# Designing a nanobody against GlpE

The target is the thiosulfate sulfurtransferase GlpE from Clostridia.

Target sequence: MFQIETISAKMLDYYVERSDAVIIDLRDPAAYRRGHVRNAVNIPYRELEEYLEKKQDQKYHFPKDKLLIFYCDRGGASMQAARSLARQGCRTRSVIGGFAAYRGRNLVRG

Starting nanobody (residues are numbered sequentially along each chain): QVQLQESGGGLVQAGGSLRLSCAASGNIAIIIRMGWYRQAPGKEREFVASISGLGTIDYADSVKGRFTISRDNAKNTVYLQMNSLKPEDTAVYYCAVVFFGAGPSAGIDRYWGQGTQVTVSS

Modelled complex:
Amino acid sequence: MFQIETISAKMLDYYVERSDAVIIDLRDPAAYRRGHVRNAVNIPYRELEEYLEKKQDQKYHFPKDKLLIFYCDRGGASMQAARSLARQGCRTRSVIGGFAAYRGRNLVRG
Amino acid sequence: QVQLQESGGGLVQAGGSLRLSCAASGNIAIIIRMGWYRQAPGKEREFVASISGLGTIDYADSVKGRFTISRDNAKNTVYLQMNSLKPEDTAVYYCAVVFFGAGPSAGIDRYWGQGTQVTVSS
């Protein structure tokens, strides 16, 4: 049995209210402000990479007891993020087609 | 358990200045981003400014050039220097923080302050 690393953009609406999942928007802050999935946490991909490189004191632990759902613009960076965190023991998903594919009811600005 | 303490609001005449501060305390391992939002009566809360734990700064267009965000990482504190204030800046200003919590089950959390009133008179 294989762990699924991807989900469709439609599934984002299911996870918005779940306390056992964290949605992470990897786009830059301006893109996030123009529109994002409600409750998503903005961590631009370059900052995520820097946090992952700087874990010398082990304070940068992503939660292992929650599903981490990454999206970017079109899906490339989010697949890489999901794989990197999965190698560290996290449960992860990447959104197929990224934010560009999202047509759900939880689009917000700000 | 995280607490945000906002301060520095008040009443000021148009053209004046105020400096807001927001100190985060409690079970925080690292701050990802701190920022300010504001809400005027009858309007939705809107973004003002943010600074990431790595120093990346973002401003709303309406405040660019007038407001300056800065931080003191030793105190987990963010500051908003508001210059050239206009009556349109009148609002309750809310601090927001995104952080990694401390401890074995800690995750990524987002927390809002209680707000501080800024009133700019004509």

All structures and binding outcomes here are computed predictions, not measurements.

## 1. Phe100→Met + Ala102→Arg

Q: What is the verdict on Phe100→Met + Ala102→Arg?

A: Predicted to be beneficial. In the binder's CDR3, Phe100 rested against target Phe62, while Met100 also reaches target Tyr51 and Tyr60. Flexible methionine may fit this aromatic patch better. Position 102 makes no lasting contact before or after, but the changes are not tested separately. This variant becomes the working design.

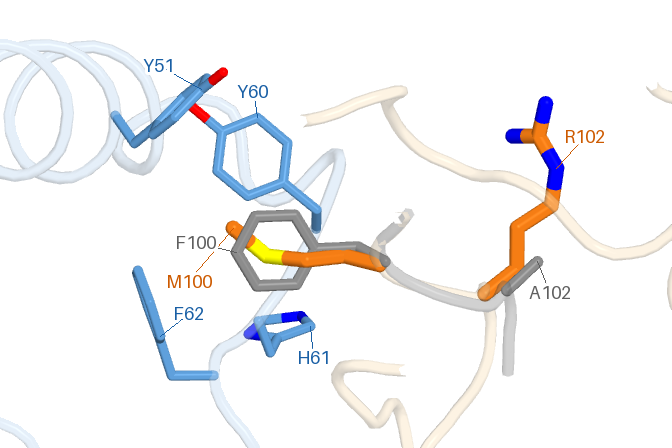
Phe100→Met + Ala102→Arg near target Tyr51, Tyr60 and Phe62, with old side chains gray, new ones orange and target residues blue. In every panel, a dashed line is a polar contact in that particular model; some don't hold up in repeat predictions, and the text doesn't count them.

## 2. Ser52→Tyr

Q: Does Ser52→Tyr raise predicted binding?

A: It does. In CDR2, serine hydrogen-bonded to target Glu47. Tyrosine instead lies against target Pro29, Asn42 and Pro44 and hydrogen-bonds to Asn42. Aromatic rings pair well with prolines, which probably outweighs the losses, including binder Thr56's bond to Glu47. Tyr52 joins the working design.

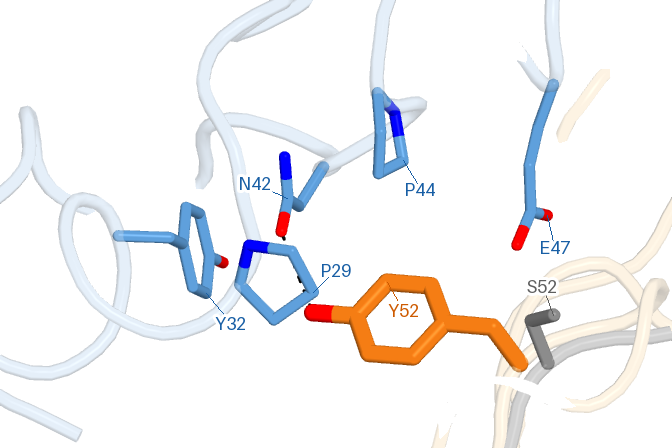
Ser52→Tyr with target Pro29, Asn42, Pro44 and Glu47.

## 3. Ile30→Val

Q: Is Ile30→Val expected to increase affinity?

A: No; little change is expected. The smaller CDR1 side chain still meets target Tyr51 and Tyr60 and adds Lys59, while binder Ala29 and Ile32 lose contacts. The working design keeps isoleucine.

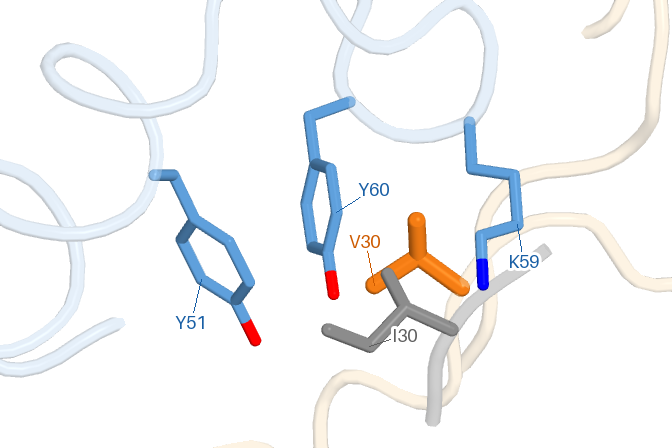
Ile30→Val with target Tyr51, Lys59 and Tyr60.

## 4. Ile30→Phe + Ile31→Met

Q: How does Ile30→Phe + Ile31→Met fare?

A: It is neutral in the prediction. Phe30 covers the same target tyrosines as isoleucine, suggesting latitude in size. Neighboring position 31 goes from grazing target Tyr51 to having no stable partner. Neither change is kept.

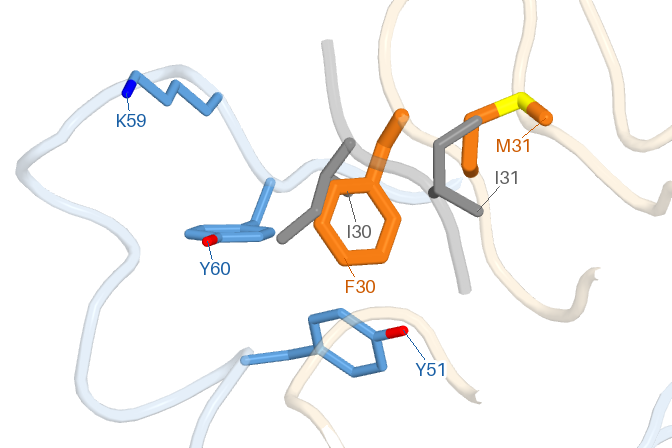
Ile30→Phe + Ile31→Met near target Tyr51, Lys59 and Tyr60.

## 5. Gly53→Asn + Pro104→Lys

Q: Does Gly53→Asn + Pro104→Lys strengthen modelled binding?

A: It doesn't; binding is flat. In CDR2, Asn53 turns faint contacts into a backbone hydrogen bond with target Glu47 and packing against Tyr51. In CDR3, Lys104 loses proline's light touch on target His61. The working design stands.

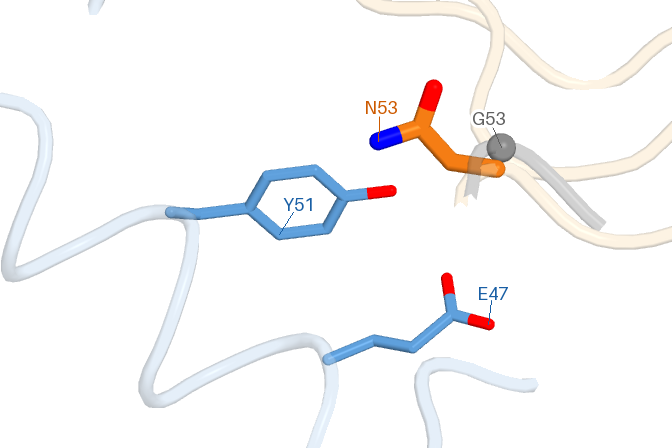
Gly53→Asn with target Glu47 and Tyr51.

## 6. Arg102→Glu + Gly107→Arg

Q: Should we expect higher affinity from Arg102→Glu + Gly107→Arg?

A: No; about the same is expected. Glu102 settles against target Lys59, which arginine only brushed. Arg107 replaces a glycine skimming target Pro63 and puts a positive charge near Lys66. Attraction and repulsion may cancel, and neither change is kept.

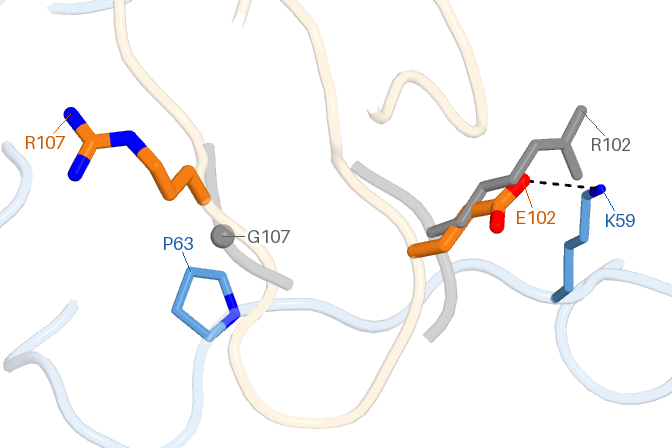
Arg102→Glu + Gly107→Arg with target Lys59 and Pro63.

## 7. Ile30→His + Ile32→Gln

Q: What is the verdict on Ile30→His + Ile32→Gln?

A: Predicted to be neutral. The CDR1 isoleucines lay against target Ile43, Tyr51 and Tyr60. Now the binder shifts: His30 meets target His61 and bonds to the Gln58 backbone, while Gln32 meets Val41 and Tyr60 and bonds to the Asn42 backbone. Polar contacts apparently compensate without adding anything, so the isoleucines stay.

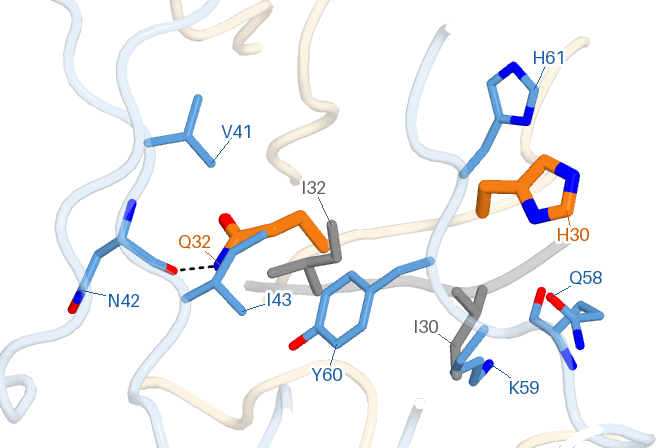
Ile30→His + Ile32→Gln with target Val41, Asn42, Gln58, Tyr60 and His61.

## 8. Thr56→Tyr

Q: Does Thr56→Tyr raise predicted binding?

A: It doesn't; it lowers it. This CDR2 threonine only grazed target Pro29 and Glu47, and tyrosine presses against Pro29. The contacts don't explain the decline, though the ring may be too bulky here. Threonine stays.

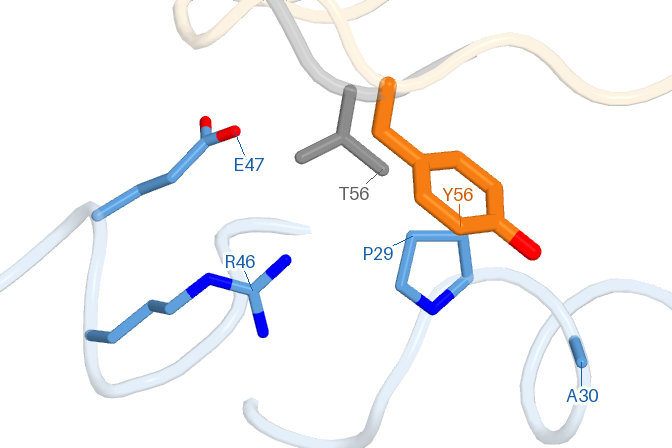
Thr56→Tyr with target Pro29, Arg46 and Glu47.

## 9. Arg33→Ala + Arg102→Phe

Q: Is Arg33→Ala + Arg102→Phe expected to increase affinity?

A: No; a large decrease is expected. In CDR1, Ala33 loses arginine's slight contact with target Tyr32 and Gly110, while Phe102 leans on target Lys59. Binder framework residues Tyr37 and Phe47 also lose interactions with Gly110. Binder Arg33 may support that edge, but neither change can be blamed alone. Both are discarded.

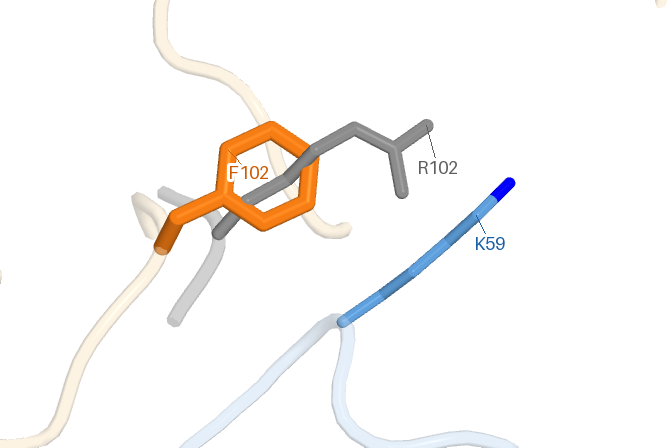
Arg102→Phe with target Lys59.

## 10. Ala106→Gly + Arg110→Asn

Q: How does Ala106→Gly + Arg110→Asn fare?

A: The prediction is neutral. Position 106 skims target His61 and Pro63 either way. At the end of CDR3, Arg110 hydrogen-bonded to target Tyr32 and the Ala40 backbone and lay against Asn39. Shorter asparagine hardly reaches the target, suggesting those contacts are dispensable. The working design is unchanged.

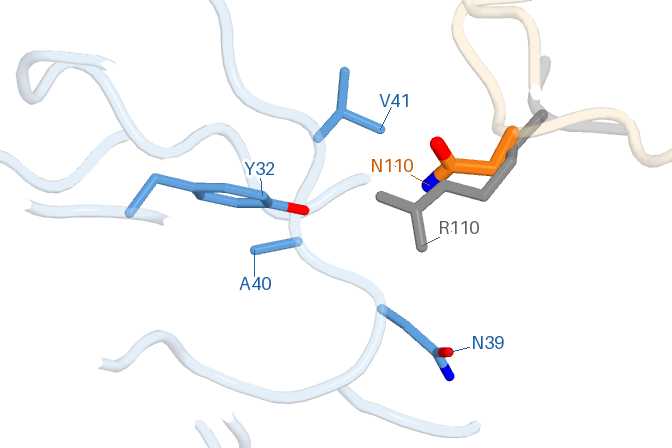
Arg110→Asn with target Tyr32, Asn39, Ala40 and Val41.

## 11. Leu54→Met + Tyr59→Glu

Q: Does Leu54→Met + Tyr59→Glu strengthen modelled binding?

A: It doesn't; binding holds level. In CDR2, Met54 keeps leucine's contacts with target Glu47 and Glu50, adding Tyr51 and a backbone bond to Glu47. Position 59 remains marginal beside target Arg33. Binder Ile32 and Tyr37 lose contacts, perhaps offsetting the gains. Neither change is kept.

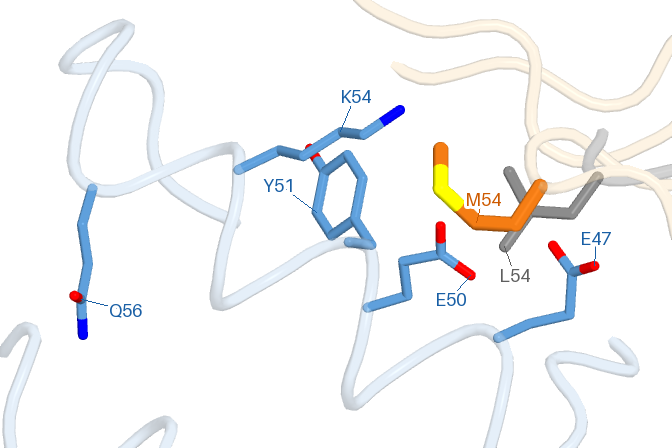
Leu54→Met with target Glu47, Glu50 and Tyr51.

## 12. Tyr59→Ser

Q: Should we expect higher affinity from Tyr59→Ser?

A: No; little change is expected. Serine, like tyrosine and glutamate, only brushes target Arg33, so this position seems peripheral. Tyrosine stays.

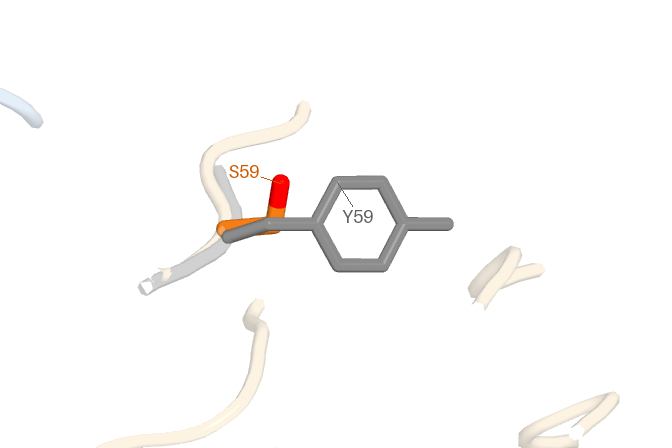
Tyr59→Ser, with no target residue near enough to draw.

## 13. Tyr52→Asn + Arg110→Ile

Q: What is the verdict on Tyr52→Asn + Arg110→Ile?

A: Predicted to be strongly detrimental. Asn52 abandons target Pro29, Asn42 and Pro44 to hydrogen-bond with Glu47, as serine did. Ile110 loses arginine's contacts, and the binder shifts. Since variant 10 tolerated losing Arg110, the missing ring is the likelier cause, though it is not isolated. Both changes are discarded.

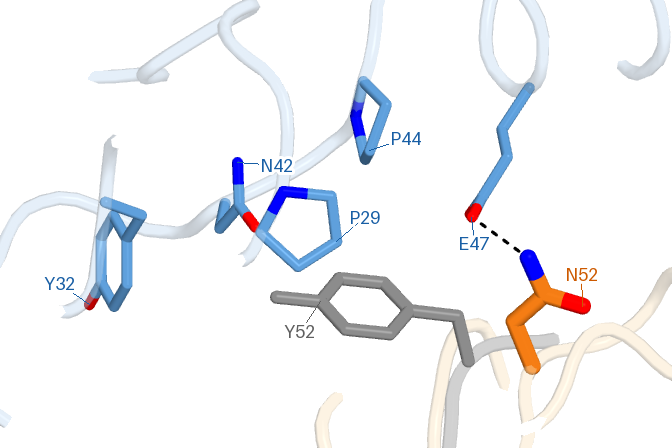
Tyr52→Asn with target Pro29, Asn42, Pro44 and Glu47.

## 14. Ile32→Pro + Gly107→Ala

Q: Does Ile32→Pro + Gly107→Ala raise predicted binding?

A: It doesn't; binding is flat. Proline preserves isoleucine's nonpolar contacts with target Ile43 and Tyr51. Ala107 gains a backbone bond to target Tyr60, while binder Ile108 loses Val41 and picks up Val22 on the target. The working design stands.

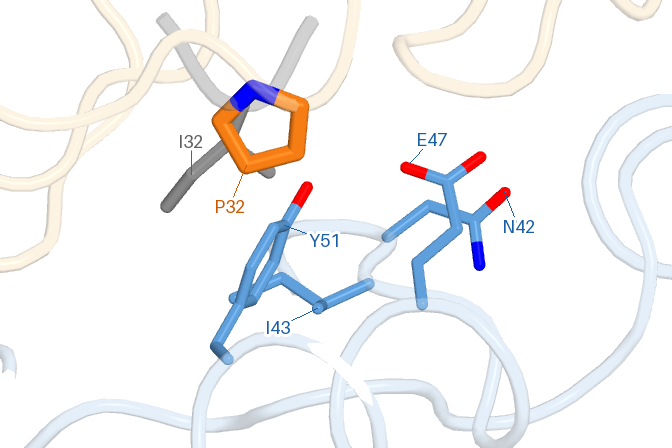
Ile32→Pro with target Ile43 and Tyr51.

## 15. Ile32→Met + Ala106→Ser

Q: Is Ile32→Met + Ala106→Ser expected to increase affinity?

A: No; about the same is expected. Methionine also fits against target Ile43 and Tyr51, which seem to accept varied nonpolar shapes. Ser106, like alanine, only skims target His61 and Pro63. Neither change is kept.

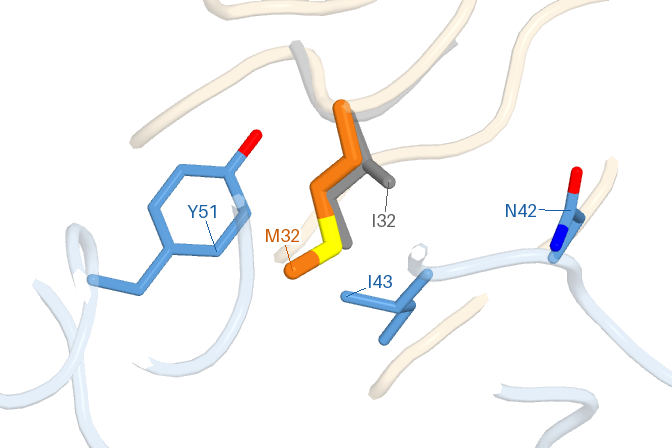
Ile32→Met with target Ile43 and Tyr51.

## 16. Tyr52→His + Thr56→Val

Q: How does Tyr52→His + Thr56→Val fare?

A: It is strongly detrimental in the prediction. His52 retains target Pro29, Pro44 and the hydrogen bond to Asn42, and also touches Glu47. Val56 sits more firmly on Pro29 than threonine did. The contacts don't explain the drop; the smaller ring, the loss of threonine's hydroxyl or both could matter. Both changes are discarded.

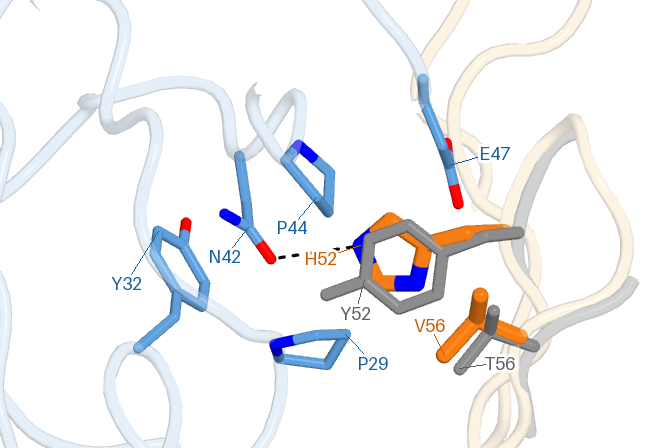
Tyr52→His + Thr56→Val with target Pro29, Asn42, Pro44 and Glu47.

## 17. Val98→Leu + Ile108→Leu

Q: Does Val98→Leu + Ile108→Leu strengthen modelled binding?

A: It does. In CDR3, Leu98 keeps valine's contact with target Val41. Leu108 retains target Pro63 but trades Val41 and Phe62 for Ile24 and Ile43. Together the leucines may fit these hydrophobic strands more closely, despite lost hydrogen bonds from binder Tyr37 and Arg110. Both join the working design.

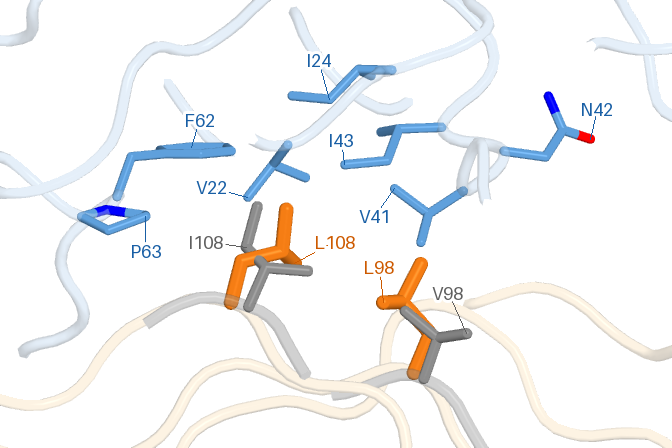
Val98→Leu + Ile108→Leu with target Ile24, Val41, Ile43, Phe62 and Pro63.

## What this target wants

Variant 17 is the best design overall, with a confidently modelled interface and far better predicted binding than the start. It carries Ser52→Tyr + Val98→Leu + Phe100→Met + Ala102→Arg + Ile108→Leu.

Final nanobody: QVQLQESGGGLVQAGGSLRLSCAASGNIAIIIRMGWYRQAPGKEREFVASIYGLGTIDYADSVKGRFTISRDNAKNTVYLQMNSLKPEDTAVYYCAVLFMGRGPSAGLDRYWGQGTQVTVSS

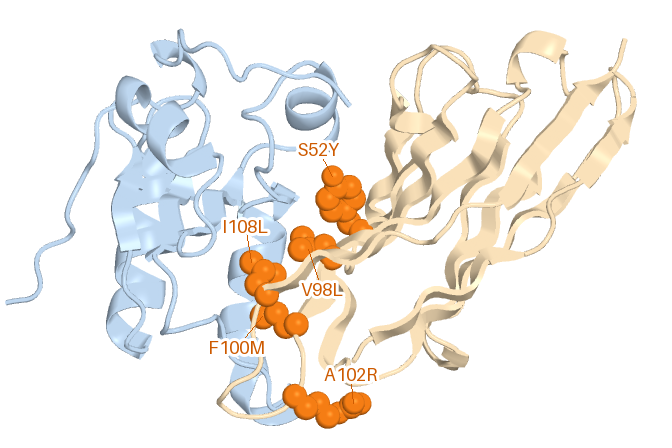
The final complex, target pale blue and binder pale orange, with side chains that differ from the start as orange spheres.

The predictions favor nonpolar CDR3 side chains: Leu98 on target Val41, Met100 on Tyr60 and Phe62, and Leu108 on Ile24, Ile43 and Pro63. In CDR1, binder positions 30 and 32 cover target Ile43, Tyr51 and Tyr60 but accept varied replacements.

In CDR2, the clearest predicted preference is Tyr52, lying against target Pro29 and Pro44 and bonding to Asn42. Small, polar Thr56 is also favored, and hydrogen-bonds to target Arg46 in the final model. Binder Leu54 rests on target Glu47 and Glu50, and binder Asp58, never varied, forms a salt bridge with target Arg33.

The predictions argue against shrinking binder Tyr52, putting a bulky ring at 56, or combining Ala33 with Phe102. They also suggest that extra hydrogen bonds alone gain little on this surface.